Q: The target is a LIM zinc-binding domain-containing protein from Digenea: MPKTEKCVRCGKSVYANERMEAGDKIWHRLCFRCSVCDMSLNLNNYAQSDQILYCKKHYQENVLAKNTQTPI

The starting binder is a nanobody, numbered sequentially: QVQLVESGGGLVQAGGSLRLSCAASGYISSSTIFGWFRQAPGKEREGVAAMNYDGDVTLYADSVKGRFTISRDKGKNTVYLQMDSLKPEDTATYYCAARKYIGGEFGKYQWGQGTQVTVSS

A: All structures and binding outcomes here are computed predictions, not measurements.

Q: The first step gives the binder arginine in place of Ile33 and glutamine in place of Ala50. Which is stronger, variant or original?

A: The original, by far, in the predictions. Ile33 in CDR1 lies against target Val63 and Asn67, and Ala50 in CDR2 against target Leu64. The variant finds no reliable pose, perhaps because long polar side chains fit poorly on this largely nonpolar helix face.

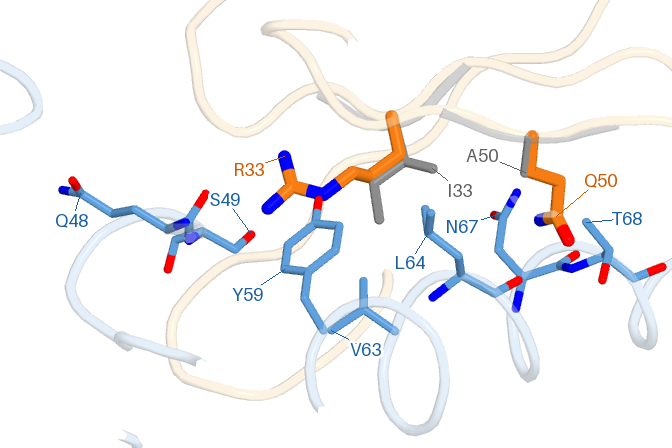
Arg33 and Gln50 overlaid on the earlier pose near target Val63, Leu64 and Asn67, with old side chains gray, new ones orange and the target blue. Dashes in these pictures mark polar contacts in a single prediction; the text counts only contacts that most of the models share.

Q: Classify the effect of threonine in place of Asn52 with glutamine in place of Phe106.

A: Predicted binding drops sharply, with no convincing pose. Asn52 in CDR2 touches target Tyr59, while Phe106 in CDR3 covers target Val63, Lys66 and Asn67. Losing that broad ring may hurt, though either replacement could be responsible.

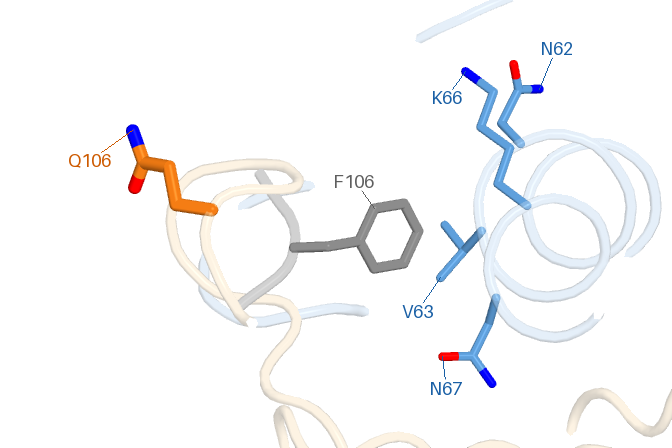
Gln106 overlaid on the earlier pose near target Val63, Lys66 and Asn67.

Q: Would glutamate in place of Lys108 and lysine in place of Tyr109 be an upgrade?

A: More of a wash, as modelled, so neither stays. In CDR3, position 108 has no lasting contact either way. Lys109 keeps tyrosine's hydrogen bond to the target's Asn67 backbone, trading its other contacts there for target Pro71.

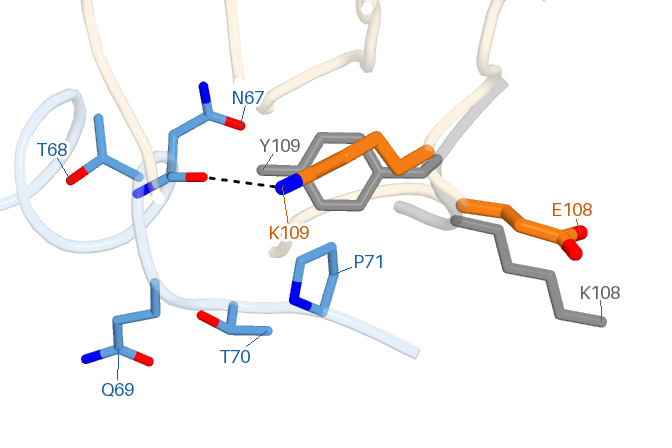
Glu108 and Lys109 with target Asn67 through Pro71.

Q: How does histidine in place of Ser30, with asparagine in place of Asp54, rank?

A: It appears stronger in the model and becomes the best design so far. In CDR1, Ser30 only grazes target Gln48, whereas the larger histidine reaches target Gly23. In CDR2, Asn54 brushes target Tyr46, where aspartate had no stable partner. The gain comes despite binder Tyr101 losing its hydrogen bond to target Tyr54.

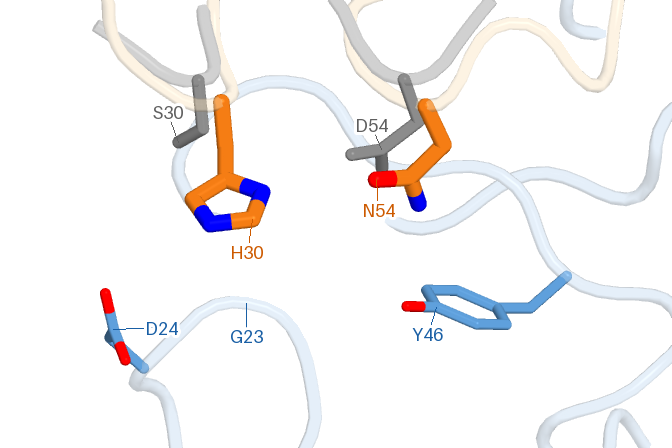
His30 and Asn54 with target Gly23, Asp24 and Tyr46.

Q: What is the effect of serine in place of His30, phenylalanine in place of Arg99 and arginine in place of Tyr109?

A: Predicted binding decreases. Serine gives up target Gly23, and Phe99 in CDR3 touches target Asn67 but cannot supply arginine's hydrogen bond. Arg109 adds a bond to the target's Thr70 backbone, apparently too little to compensate.

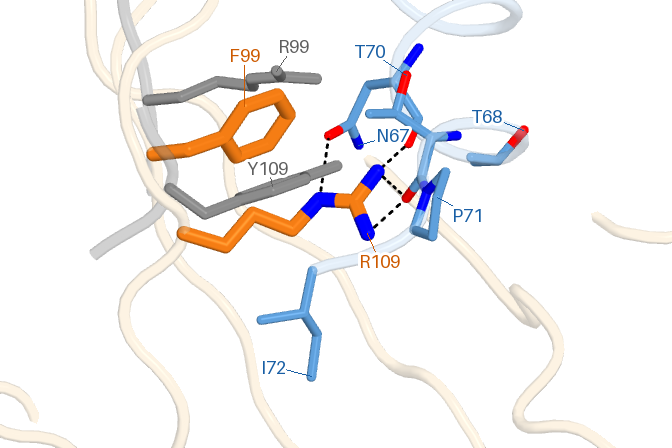
Phe99 and Arg109 with target Asn67 and Thr70.

Q: Suppose isoleucine goes in place of Ser31. An upgrade?

A: No, a large predicted downgrade, with no dependable pose. Ser31 in CDR1 sits against target Asp50, and a bulky, greasy side chain probably crowds that charged residue.

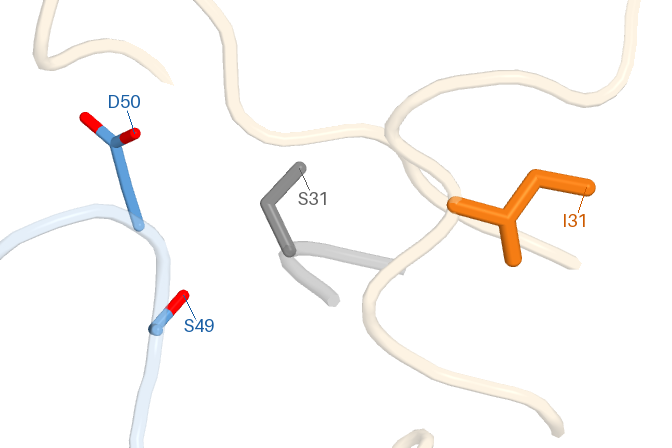
Ile31 overlaid on the earlier pose near target Ser49 and Asp50.

Q: Rank serine in place of His30, alone, against the best design so far.

A: The histidine version is predicted to bind more strongly. Serine seems too short to keep contact with target Gly23. This step isolates a contribution from His30.

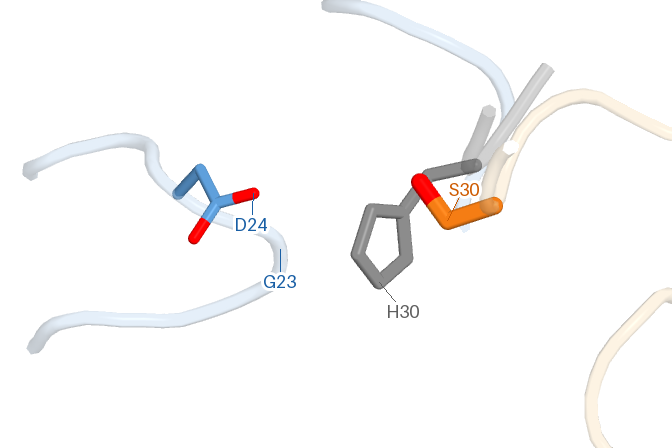
Ser30 with target Gly23 and Asp24.

Q: Classify glutamine in place of Arg99 with threonine in place of Gly107.

A: Predicted binding increases, and both carry forward. Glutamine keeps the hydrogen bond to target Asn67 without arginine's charge, while CDR3 position 107 has no lasting contact before or after. Binder Ile33 shifts onto target Leu64, and binder Leu59 gains target Ile72. The credit cannot be divided between the replacements.

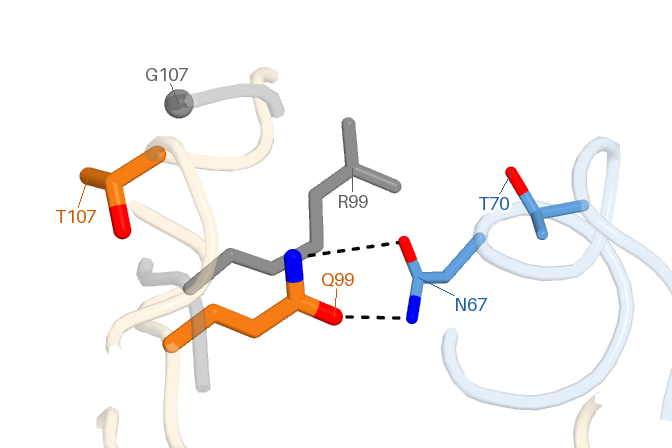
Gln99 and Thr107 with target Asn67 and Thr70.

Q: Would leucine in place of Asp56 and arginine in place of Gln99 help?

A: No, the model gives a downgrade. In CDR2, Asp56 forms a salt bridge with target Lys56, which leucine trades for contact with target Asn44. Arg99 still bonds to target Asn67, but binder Leu59 loses target Ile72.

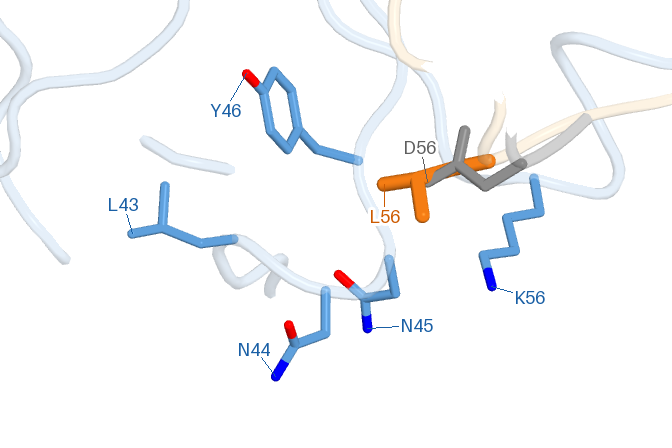
Leu56 with target Asn44 and Lys56.

Q: How does arginine in place of Gln99, with lysine in place of Tyr109, compare?

A: The best design so far is predicted to be stronger. Arg99 adds contacts with target Asn67, and Lys109 bonds to the target backbone at Asn67, Thr70 and Pro71, so extra hydrogen bonds guarantee nothing. Binder Leu59 again loses target Ile72, and both steps restoring arginine hint that glutamine suits this position better.

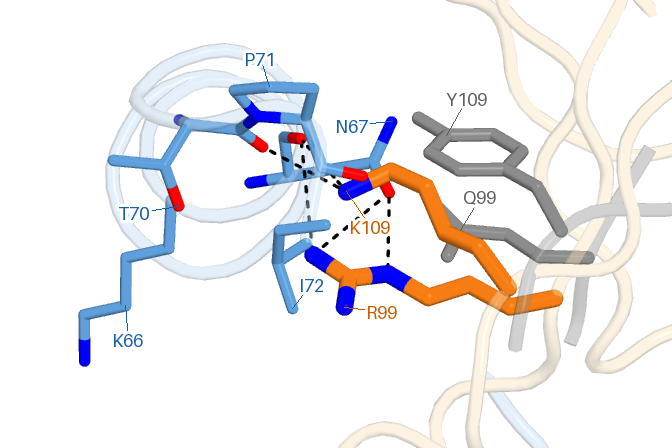
Arg99 and Lys109 with target Asn67, Thr70 and Pro71.

Q: What is the effect of glutamate in place of Ala50 and histidine in place of Leu59?

A: A steep predicted decrease, with no trustworthy pose. Leu59 in CDR2 rests against target Gln60, Leu64, Ala65 and Ile72, and Ala50 skims the same patch. Charged or polar groups are probably costly to bury there.

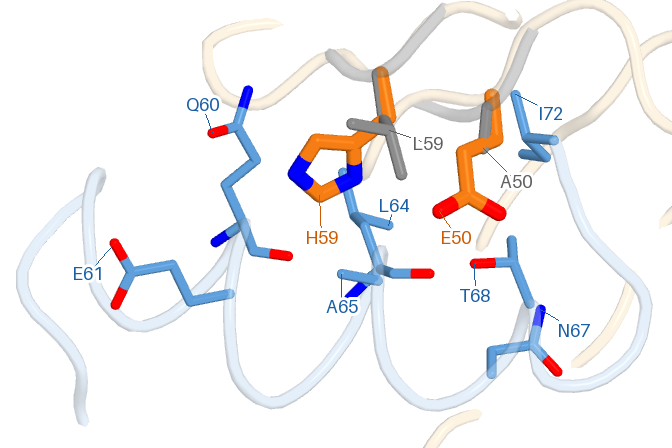
Glu50 and His59 overlaid on the earlier pose near target Gln60, Leu64, Ala65 and Ile72.

Q: Suppose we put leucine in place of Ile33, serine in place of Asn52 and valine in place of Tyr101. Any gain?

A: No, a severe downgrade in the model, which cannot place the binder reliably. The original residues touch target Leu64, Tyr59, and Ser49 with Val63, respectively. Shrinking Tyr101 in CDR3 may leave a gap, but its role is not isolated.

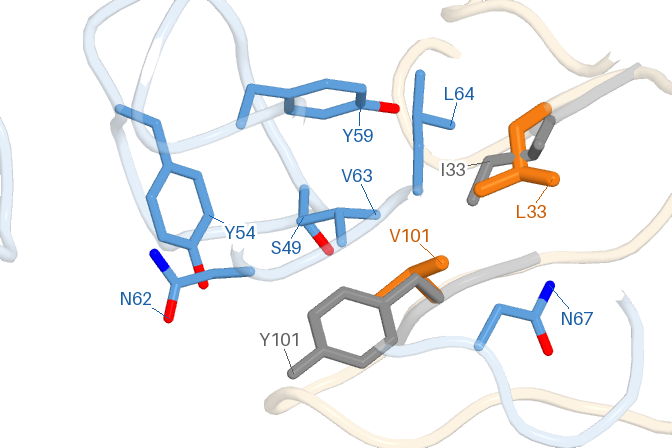
Leu33 and Val101 with target Ser49, Val63 and Leu64.

Q: Rank valine in place of Ile33, valine in place of Thr58 and leucine in place of Phe106.

A: The best design so far is predicted to be far stronger. Val33 touches target Asn67 instead of Leu64, and Leu106 loses target Val63 and Lys66, suggesting that smaller side chains underfill the helix face. Val58 in CDR2 keeps the backbone bond to target Gln60, but binder Gln99 loses its bond to target Asn67.

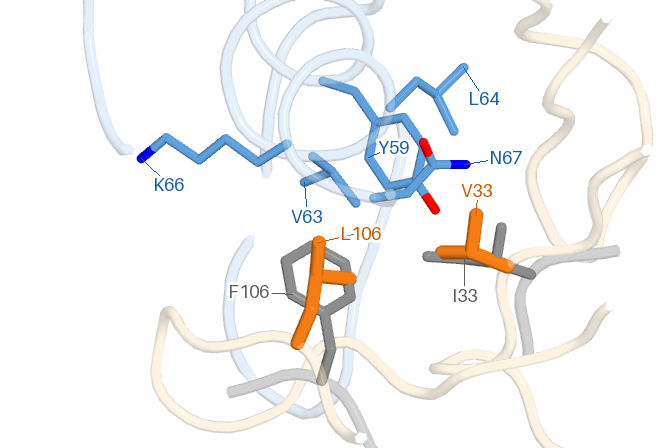
Val33 and Leu106 with target Val63, Leu64, Lys66 and Asn67.

Q: Classify tyrosine in place of Phe106.

A: Computed binding increases, and tyrosine stays. The ring still covers target Val63, Lys66 and Asn67, and a new hydrogen bond reaches the Val63 backbone. The added hydroxyl likely explains the gain.

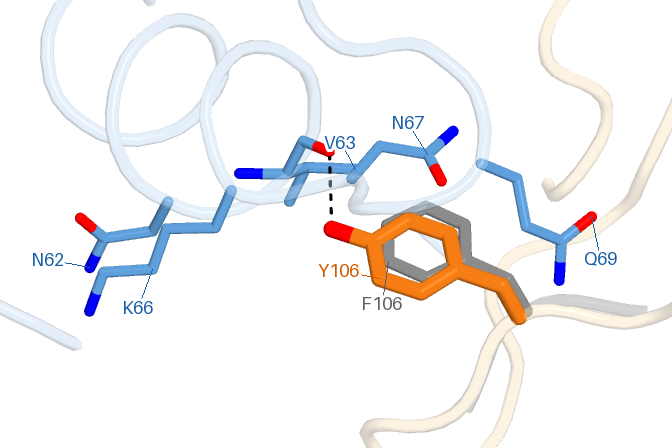
Tyr106 with target Val63, Lys66 and Asn67.

Q: Would valine in place of Asp56, serine in place of Ile102 and leucine in place of Tyr109 be an upgrade?

A: Yes, a predicted upgrade, and all three carry forward. Val56 trades the salt bridge for contact with target Asn45. In CDR3, Ser102 hydrogen-bonds to target Asp50, which isoleucine merely touched, and the binder's Gly103 backbone joins in. Leu109 drops tyrosine's hydrogen bonds but stays against target Gln69 and Thr70. Binder Asn54 also bonds to the target's Tyr46 backbone. Polar partners for Asp50 plausibly help, though no replacement is isolated.

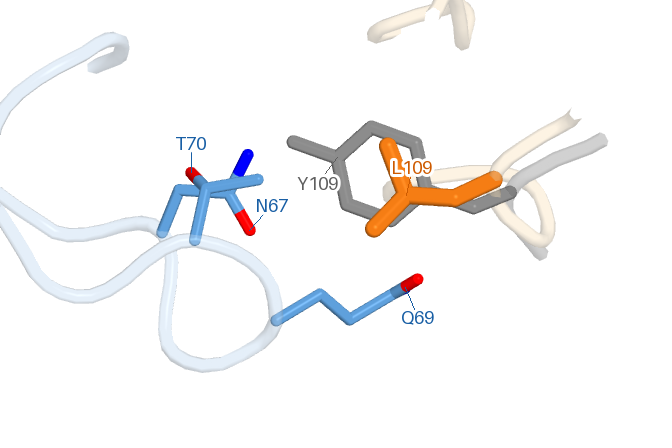
Leu109 with target Asn67, Gln69 and Thr70.

Q: Which is stronger, phenylalanine in place of Leu109 or the best design so far?

A: Neither; they look equivalent in the model, and leucine remains. Both rest on target Gln69 and Thr70, so the ring seems to add nothing.

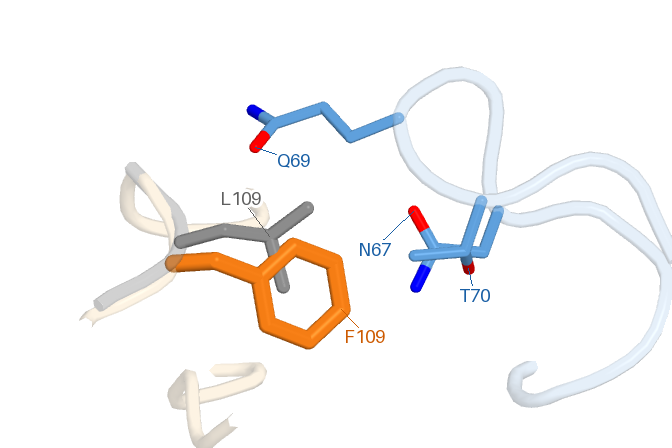
Phe109 with target Gln69 and Thr70.

Q: What is the effect of aspartate in place of Gln99 and phenylalanine in place of Tyr106?

A: Predicted binding falls greatly. The shorter, charged aspartate loses target Asn67, and phenylalanine loses target Val63 and Gln69. Binder Tyr101 also gives up its backbone bond to target Ser49, suggesting that CDR3 loosens more widely.

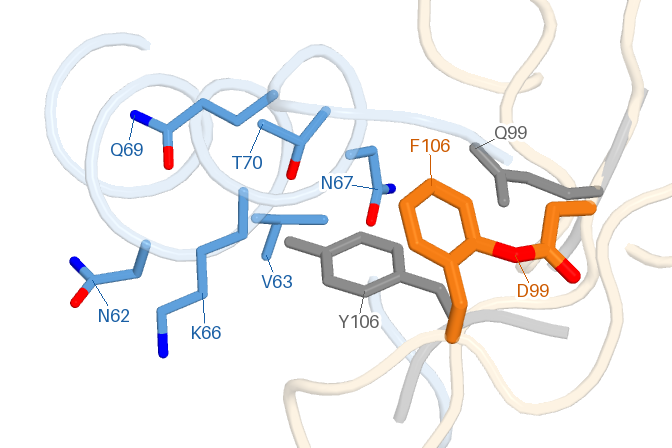
Asp99 and Phe106 with target Val63, Asn67 and Gln69.

Q: Suppose glycine goes in place of Val56. An upgrade?

A: No, a large predicted downgrade, with no credible pose. Glycine has no side chain to lay against target Asn45, and it may make CDR2 too flexible.

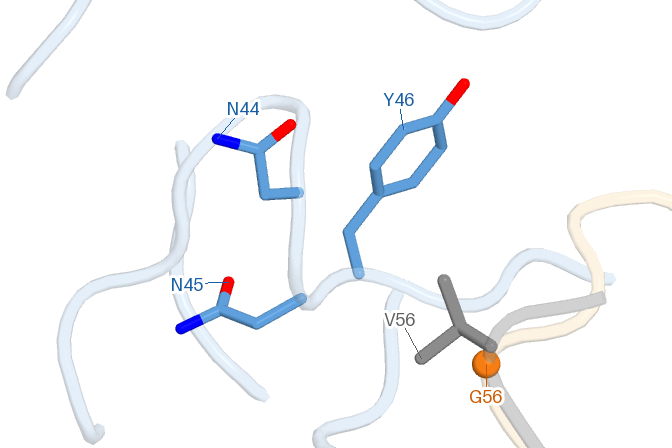
Gly56 overlaid on the earlier pose near target Asn44, Asn45 and Tyr46.

Q: Which design is best overall?

A: The one carrying His30, Asn54, Val56, Gln99, Ser102, Tyr106, Thr107 and Leu109. It has a confidently modelled interface and is predicted to bind far better than the start: QVQLVESGGGLVQAGGSLRLSCAASGYISHSTIFGWFRQAPGKEREGVAAMNYNGVVTLYADSVKGRFTISRDKGKNTVYLQMDSLKPEDTATYYCAAQKYSGGEYTKLQWGQGTQVTVSS

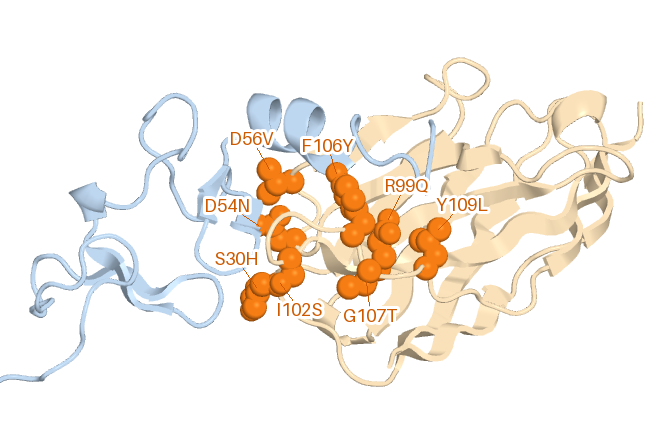
The final complex, with the target pale blue, the binder pale orange and changed side chains as orange spheres.

Q: What does this target want from a binder?

A: The predictions favor close packing on the target's helix from Tyr59 to Leu64 and the loop beyond. Nonpolar binder residues Ile33, Val57 and Leu59 surround target Leu64, while Tyr101 and Tyr106 cover target Val63, with Tyr106 also bonding to its backbone.

Around that core, they favor neutral hydrogen-bonding partners: binder Gln99 for target Asn67, Ser31 and Ser102 for target Asp50, and Asn54 for the target's Tyr46 backbone. His30 supplies reach toward target Gly23 and Asp24. Position 56 appears to need a side chain but no salt bridge, and 109 accepts leucine or phenylalanine.

They argue against isoleucine at binder position 31 and glycine at 56. Less certainly, since these came in combination, they disfavor polar bulk at 33, 50 or 59, aspartate at 99, and losing the rings at 101 and 106.